# Antibody Fv mutants against a DUF503 domain-containing protein

The target is a DUF503 domain-containing protein from Chloroflexota.

Target sequence: MIVSVCKLFLILPSRSLKDKRRIVRSLTEKAASRFRISVSEVDSNDVPAAAVIGMSSVSSESRHANSIIDRAIEFIQAERPDIEMMDVERETLTGF

Starting Fv, numbered sequentially along each chain: VH: QVQLQQPGAELVKPGASVKLSCKASGYISTFDADHWVKQRPGRGLEWIGRIITFRGRAAYNEKFKSKATLQVDKPSSTAYMQLSSLTSEDSAVYYCARVSADFYRRFDYWGQGTTLTVSS VL: QAVVTQESALTTSPGETVTLTCRSSTGAVAGRYTANWVQEKPDHLFTGLIGGAGIPTPGVPARFSGSLIGDKAALTITGGQTEDEAIYFCALTGNMLKVFGGGTKLTVL

Structure prediction before any mutation:
């Protein structure tokens, strides 16, 4: 069993915590639905202009699991080109 | 209350490399980034790139990817930009500027700039 | 790469409201870019005014505000003052690329 995981470190054009939560919810729900993956905000929940989004994909093959995460990242960038992706942390978990 | 300190001037020969410094004297948060900006007379401002101060990750303007390398030394709170293969086109004033997420990502703090002269 | 265009110069008077604009050659700013506004005063004194959400930070006078108007980003100075005479730069960030405009020289007479 292969699990591909990432953290996205995002800067948002939000004007308030309420505005941030609307943007993050929209992105996470769309990505989860489109790619059938787990997507959630995992840190910095109380920072109005920043978000850390976690994503995970499960497959029998590393290439497939990682490809799904790659496409989800591209989707987020295309959906909101006004969001800055400051950093991406990635890991592929094997041996299950 | 962050202050960014840059050397006032650097004089270097064509073909050499130079490492410009930018020392911060204040608060640093997880999402802070140091940006580097080139100014030549009559040419406005050119964005070179930025480096995330806490994480050390850099992003570059494609125009400068082969010219500039950004680094940060967290213990000394100092950002660096190395410029390679210097030509007269690289003679300019170079600013570092801090952008903070805590202040809705504005250019809050600017260094005074380093005047780089590339001369034989 | 986007070309970011600003008015080259504007003139206003003390007490008047003036709006500076910033547009991208690639399309509307809304939904594509975040805009920052930076002031340059004499002796290369740069000050950040407006962040990507159009909100001035503490220490920036309340007369400065950022907004989106039509397909452009805008900086509005409500009740301009003589010390507001400066060059104002817009910077647009999108798709991990930041581009500065050419700057607007604001004269206050």
């Amino acid at each position: 069993m292969i699990v591909s995981v990432c953290k996205l470190f995002l800067i948002l054009p939000s004007r308030s915590l309420k505005d941030k939560r609307r943007i993050v919810r929209s992105l996470t729900e769309k990505a989860a639905s489109r790619f059938r993956i787990s997507v959630s905000e995992v840190d910095s929940n109380d920072v109005p202009a920043a978000a850390v989004i976690g994503m995970s994909s499960v497959s029998s093959e590393s290439r497939h699991a990682n490809s799904i995460i790659d496409r989800a990242i591209e989707f987020i960038q295309a959906e909101r080109p006004d969001i800055e992706m400051m950093d991406v942390e990635r890991e592929t978990l094997t041996g299950f | 209350q962050v202050q960014l300190q840059q050397p006032g001037a650097e004089l270097v020969k064509p073909g050499a490399s130079v490492k410009l410094s930018c020392k911060a004297s204040g608060y640093i948060s997880t999402f802070d980034a140091d940006h580097w900006v080139k100014q030549r007379p009559g040419r406005g401002l050119e964005w070179i790139g930025r480096i995330i101060t806490f994480r050390g990750r850099a992003a570059y303007n494609e125009k400068f990817k082969s010219k500039a390398t950004l680094q940060v030394d967290k213990p000394s709170s100092t950002a660096y930009m190395q410029l390679s293969s210097l030509t007269s086109e690289d003679s300019a004033v170079y600013y570092c500027a801090r952008v903070s997420a805590d202040f809705y990502r504005r250019f809050d703090y600017w260094g005074q700039g380093t005047t780089l002269t590339v001369s034989s | 790469q986007a070309v970011v265009t600003q008015e080259s110069a504007l003139t206003t008077s003390p007490g008047e409201t003036v709006t500076l604009t910033c547009r991208s050659s690639t399309g509307a700013v809304a939904g594509r870019y975040t805009a920052n506004w930076v002031q340059e005063k004499p002796d290369h004194l740069f000050t950040g005014l407006i962040g990507g959400a159009g909100i001035p930070t503490p220490g920036v006078p309340a007369r400065f505000s950022g907004s989106l108007i039509g397909d452009k980003a805008a900086l509005t100075i409500t009740g301009g003052q003589t010390e507001d005479e400066a060059i104002y730069f817009c910077a647009l960030t999108g798709n991990m690329l930041k581009v500065f405009g050419g700057g607007t020289k604001l004269t206050v007479l």

All structures and binding outcomes here are computed predictions, not measurements.

## 1. Heavy-chain Arg50Ile

Heavy-chain Arg50Ile comes out far behind the parent sequence (the best design so far) in the prediction. In CDR-H2, Arg50 forms a salt bridge with target Glu84 and rests against target Met86. The mutant cannot be placed reliably on the target, which suggests that a short hydrophobic side chain is no substitute for arginine's reach and charge.

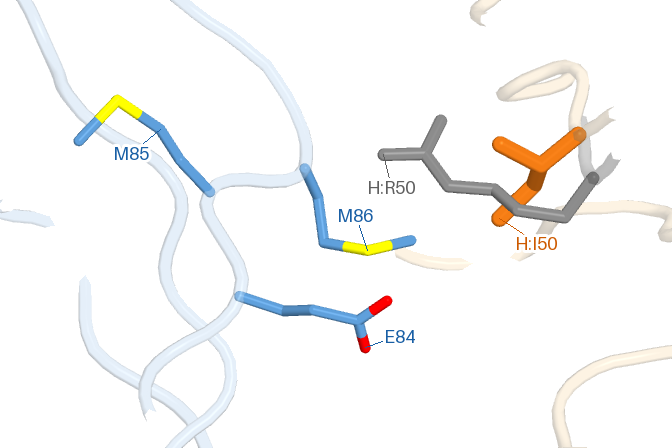
Heavy-chain Arg50Ile near target Glu84, Met85 and Met86, with the old side chain gray, the new one orange and target residues blue. Here and below, any dashes link polar atoms that lie close in one sampled model; the text counts only contacts that most of the models share.

## 2. Light-chain Gly54Lys

The calculation strongly disfavors light-chain Gly54Lys. Gly54, in CDR-L2, only grazes target Arg15, and the mutant has no dependable binding pose. Lysine may bring unwelcome bulk and positive charge close to that arginine, or the loop may need glycine's flexibility.

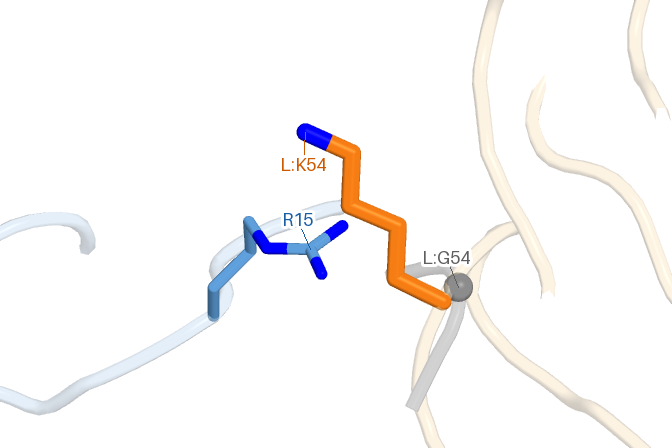
Light-chain Gly54Lys beside target Arg15, with the mutant laid onto the parent's pose.

## 3. Heavy-chain Tyr104Ala

Heavy-chain Tyr104Ala is expected to reduce affinity. The CDR-H3 tyrosine lies against target Arg15 and Pro48, whereas alanine makes no lasting contact. Heavy-chain Phe31 also loses target Ile11 and Ala50, and light-chain Ile55 loses target Arg15, although heavy-chain Arg105 gains packing against target Glu84. The ring therefore seems to help seat its neighbors.

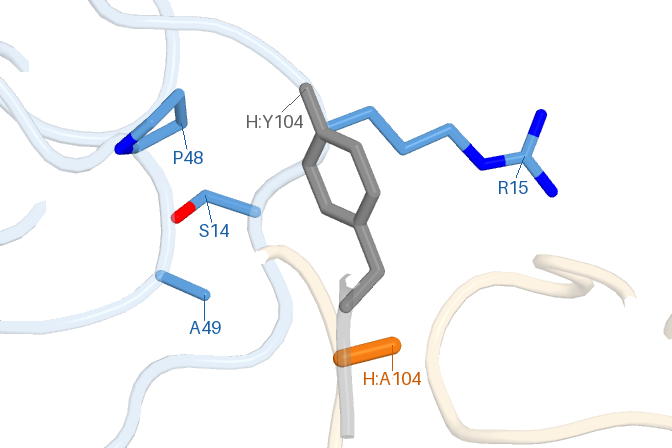
Heavy-chain Tyr104Ala with target Ser14, Arg15, Pro48 and Ala49.

## 4. Heavy-chain Arg106Ser

Heavy-chain Arg106Ser comes out ahead in the prediction and joins the parent sequence. Neither residue at this CDR-H3 position touches the target consistently, so contacts do not explain the gain. A smaller, uncharged side chain might help the loop settle.

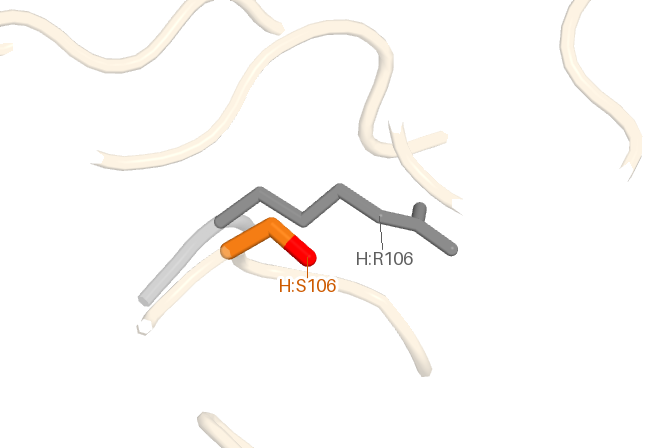
Heavy-chain Arg106Ser, with no target residue close enough to draw.

## 5. Heavy-chain Arg57Thr

With heavy-chain Arg57Thr, predicted affinity is about unchanged, and the parent sequence keeps arginine. This CDR-H2 position trades a salt bridge to target Asp87 for a hydrogen bond, while still packing against that residue. A neutral polar partner appears sufficient, perhaps because heavy-chain Arg55 also pairs with the aspartate.

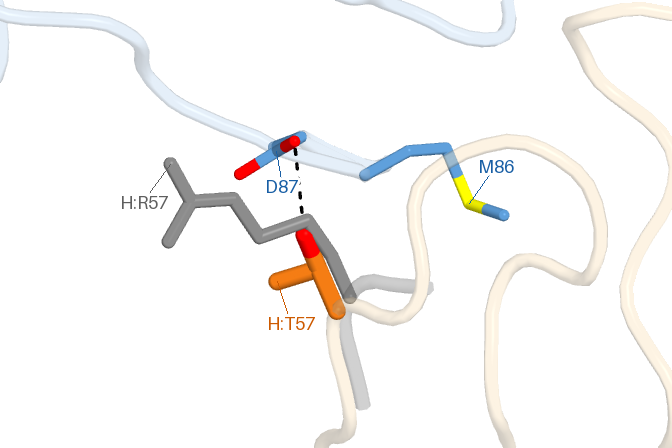
Heavy-chain Arg57Thr with target Met86 and Asp87.

## 6. Heavy-chain Ile52Val

The calculation rates heavy-chain Ile52Val about level with the parent sequence, and it is not retained. Both side chains at this CDR-H2 position touch target Met86, so isoleucine's extra carbon seems to add little. Heavy-chain Arg50 gains a hydrogen bond to the backbone of target Met85, without evident net benefit.

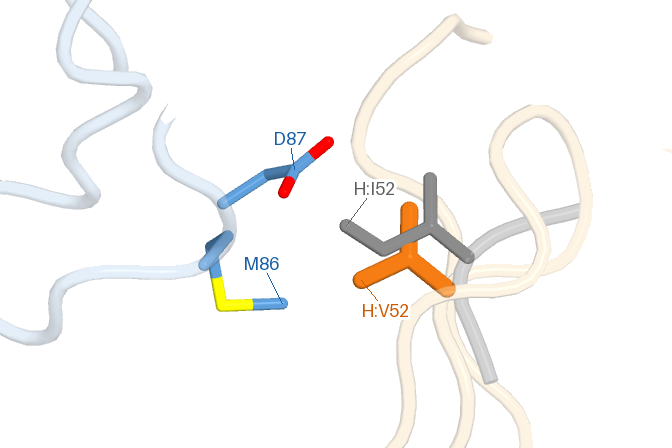
Heavy-chain Ile52Val with target Met86 and Asp87.

## 7. Light-chain Gly31Asp + Ala53Thr + Ile55Phe

Light-chain Gly31Asp + Ala53Thr + Ile55Phe is expected to reduce affinity sharply. In CDR-L2, Ala53 has a backbone hydrogen bond to target Arg15 and Ile55 packs against it; neither replacement holds a steady contact. In CDR-L1, Gly31 brushes target Pro81 and Asp82, while Asp31 brushes only the proline, possibly because like charges repel. Light-chain Asn95 also loses its packing and backbone hydrogen bond with target Pro81.

New contacts from heavy-chain Arg57 to target Glu89, light-chain Thr34 to target Asp82 and light-chain Met96 to target Met86 apparently fail to compensate. No single mutation can be blamed.

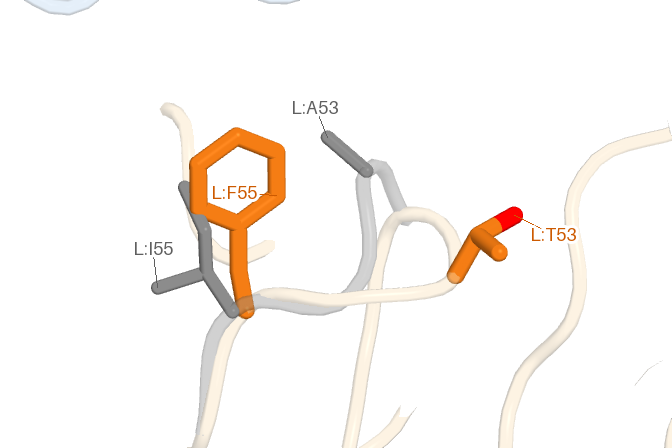
Light-chain Ile55Phe and Ala53Thr, with the parent laid onto the mutant's pose and no target residue close enough to draw.

## 8. Heavy-chain Ile52Phe

Heavy-chain Ile52Phe is favored by the calculation and is carried forward. Isoleucine reaches only target Met86, but phenylalanine also meets target Phe9 and Asp87. Since valine made no real difference, the gain probably comes from a ring broad enough to cover more of the target's strand surface.

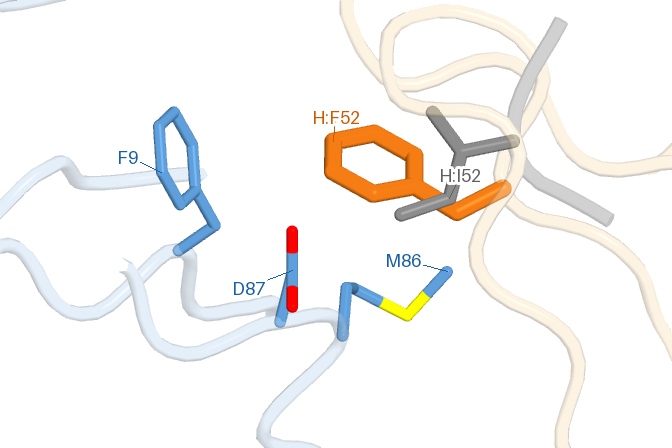
Heavy-chain Ile52Phe with target Phe9, Met86 and Asp87.

## 9. Light-chain Thr34Ile

Light-chain Thr34Ile falls behind the parent sequence in the prediction. Thr34, in CDR-L1, now sits against target Pro13; isoleucine keeps that contact and adds target Asp82. More contact need not help: a larger nonpolar group beside a carboxylate may hinder its hydration while offering no hydrogen bond.

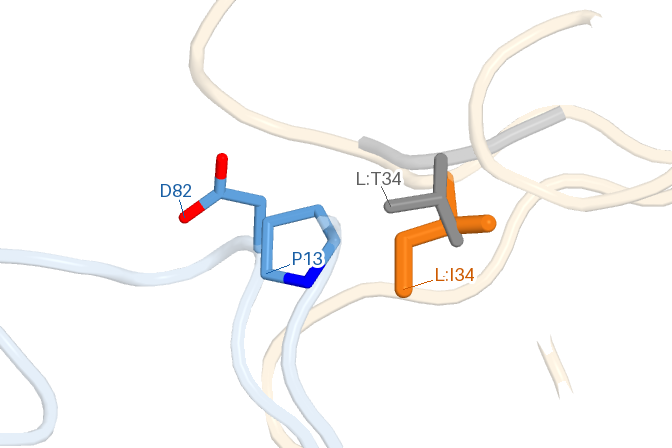
Light-chain Thr34Ile with target Pro13 and Asp82.

## 10. Light-chain Leu97Gln

Light-chain Leu97Gln is expected to enhance affinity and enters the parent sequence. This CDR-L3 position has no persistent target contact before or after, leaving the gain unexplained. An indirect effect on neighboring light-chain Asn95 and Met96, which do meet the target, is possible.

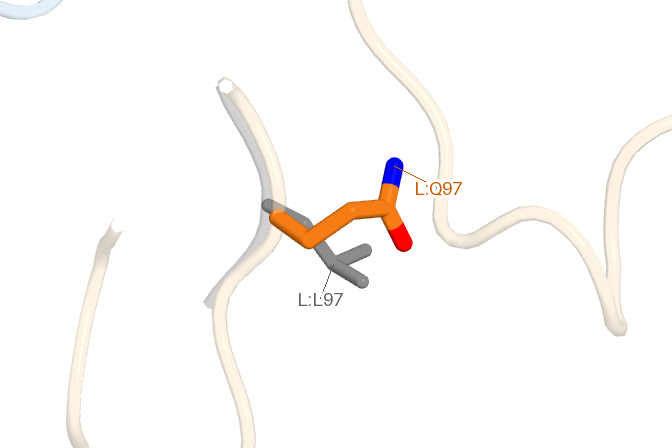
Light-chain Leu97Gln, with no target residue near enough to show.

## 11. Heavy-chain Phe54Trp + light-chain Tyr33Phe + Thr34Val

Heavy-chain Phe54Trp + light-chain Tyr33Phe + Thr34Val is heavily disfavored by the calculation. In CDR-H2, Trp54 keeps the contact with target Phe9 and adds target Met86. In CDR-L1, either ring at position 33 only skims target Asp82, while Val34 packs against that aspartate instead of target Pro13.

On the heavy chain, Phe52 exchanges target Phe9 and Asp87 for Ile11, and target Met86 gains Phe31 as a partner but loses Arg50. This rearrangement may be costly, as may another nonpolar residue at light-chain 34, but the mutations' effects cannot be separated.

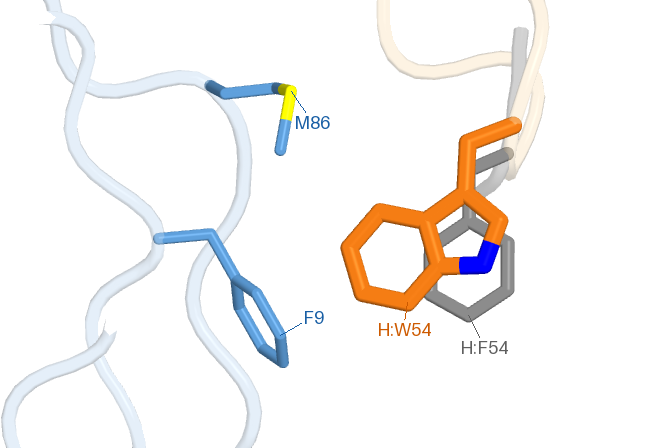
Heavy-chain Phe54Trp with target Phe9 and Met86.

## 12. Light-chain Thr34Ile

Light-chain Thr34Ile, now on a parent sequence carrying light-chain Gln97, comes out far behind in the prediction. As in mutant 9, it adds target Asp82 to the existing contact with target Pro13. The repeat supports a preference for threonine's small polar side chain, though the contacts do not explain the larger penalty.

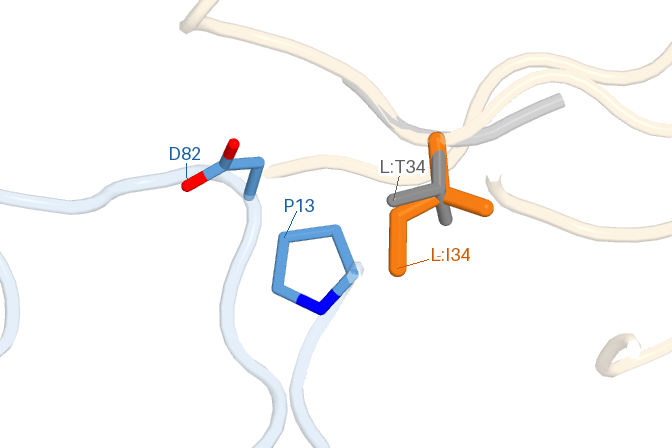
Light-chain Thr34Ile in the Gln97 background, with target Pro13 and Asp82.

## 13. Light-chain Met96Trp

A large drop in affinity is expected from light-chain Met96Trp. The CDR-L3 methionine lies along target Glu84 and Met85; tryptophan keeps these contacts and extends to Gln77 on a target helix. The rigid indole may fit poorly where a slender, flexible chain can adapt.

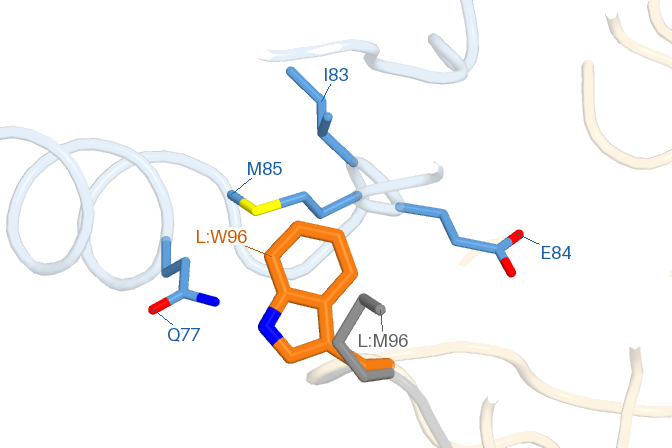
Light-chain Met96Trp with target Gln77, Ile83, Glu84 and Met85.

## 14. Heavy-chain Asp102Glu

Heavy-chain Asp102Glu leaves the prediction essentially where it was and is not adopted. Either acid at this CDR-H3 position makes only glancing contact with target Val47. Heavy-chain Arg105 gains a salt bridge to target Glu84 while light-chain Thr34 loses target Pro13, changes that may offset each other.

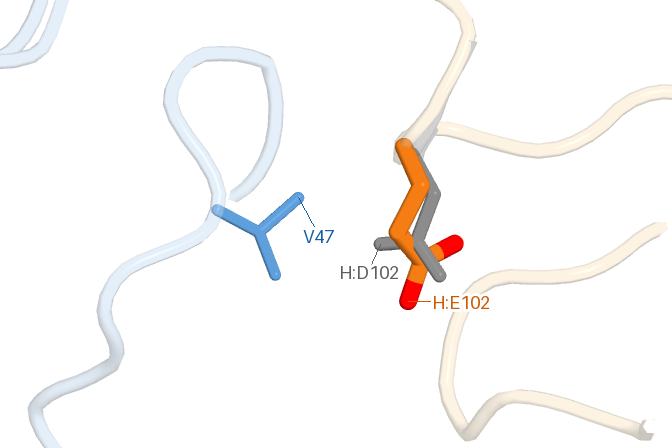
Heavy-chain Asp102Glu beside target Val47.

## 15. Light-chain Ala53Arg

The prediction puts light-chain Ala53Arg far behind the parent sequence. Ala53 packs against target Arg15 and makes a backbone hydrogen bond to it. Arginine spreads over target Pro13, Ser14 and Arg15 but loses that bond, and heavy-chain Phe31, Arg50 and Phe52 shift their contacts as in mutant 11. A long cation beside target Arg15 plausibly unsettles the wider interface.

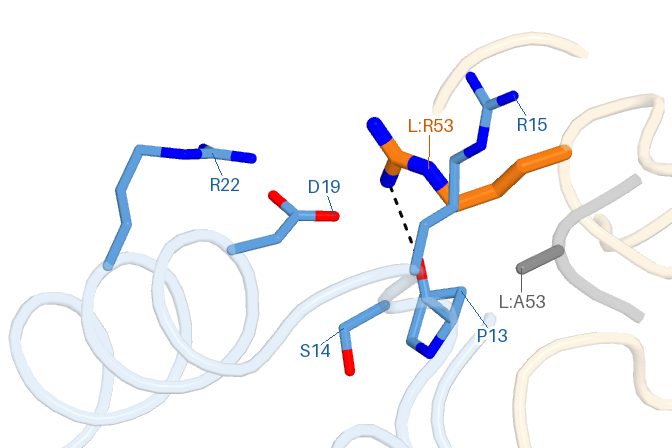
Light-chain Ala53Arg with target Pro13, Ser14, Arg15, Asp19 and Arg22.

## 16. Heavy-chain Phe31Trp + Phe103His + light-chain Ile55Phe

Heavy-chain Phe31Trp + Phe103His + light-chain Ile55Phe is favored by the calculation and becomes the parent sequence. In CDR-H1, Trp31 keeps phenylalanine's contacts with target Ile11, Ala50 and Val52 and adds target Phe9. Neither residue at CDR-H3 position 103 engages the target steadily. Light-chain Phe55 packs against target Arg15 as isoleucine did, so its detachment in mutant 7 depends on context. Fuller coverage of the hydrophobic patch by tryptophan is a plausible explanation, but no mutant isolates it.

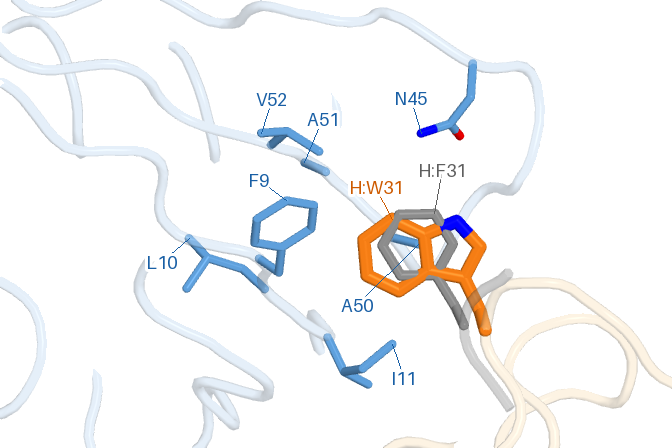
Heavy-chain Phe31Trp with target Phe9, Leu10, Ile11, Asn45, Ala50, Ala51 and Val52.

## The best design and what the predictions favor

Mutant 16 is the best design overall, with a confidently modelled interface and a large predicted advantage over the start. It carries heavy-chain Phe31Trp + Ile52Phe + Phe103His + Arg106Ser and light-chain Ile55Phe + Leu97Gln.

Final Fv: VH: QVQLQQPGAELVKPGASVKLSCKASGYISTWDADHWVKQRPGRGLEWIGRIFTFRGRAAYNEKFKSKATLQVDKPSSTAYMQLSSLTSEDSAVYYCARVSADHYRSFDYWGQGTTLTVSS VL: QAVVTQESALTTSPGETVTLTCRSSTGAVAGRYTANWVQEKPDHLFTGLIGGAGFPTPGVPARFSGSLIGDKAALTITGGQTEDEAIYFCALTGNMQKVFGGGTKLTVL

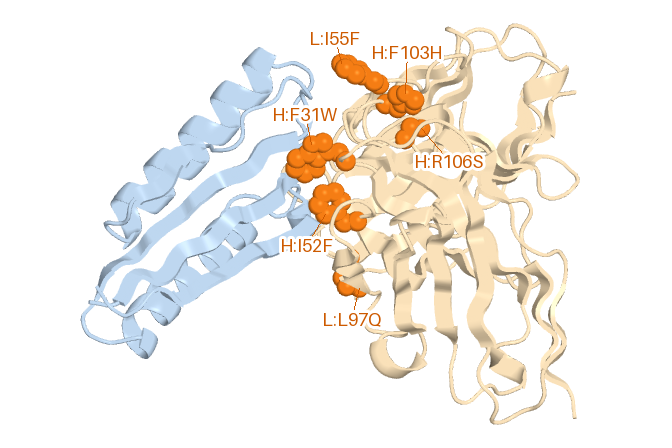
The whole final complex, with the target pale blue, the binder pale orange and side chains that differ from the start as orange spheres.

The predictions favor aromatic cover for the target's hydrophobic strand residues: heavy-chain Trp31 over target Phe9, Ile11, Ala50 and Val52, and heavy-chain Phe52 over target Phe9 and Met86. The neighboring acids suit long cations, with heavy-chain Arg50 at target Glu84 and heavy-chain Arg55 at target Asp87 and Glu89. Heavy-chain 57 accepts arginine or threonine.

In CDR-H3, heavy-chain Arg105 packs against target Ile11 and Ala49 and hydrogen-bonds to the backbone of target Leu12. Heavy-chain Tyr104 is preferred to alanine, although it is not among the final model's main contacts. On the light chain, Phe55 lies against target Arg15, Asn95 pairs backbone to backbone with target Pro81, and flexible Met96 follows target Glu84 and Met85. Away from the target, heavy-chain Ser106 and light-chain Gln97 are also favored.

The calculations argue against stripping the charge and reach from heavy-chain 50, placing long cations at light-chain 53 or 54 near target Arg15, and putting isoleucine at light-chain 34 or tryptophan at light-chain 96. Added bulk fares best over the hydrophobic patch around target Phe9, while the light-chain positions facing the target's loops mostly prefer to stay compact.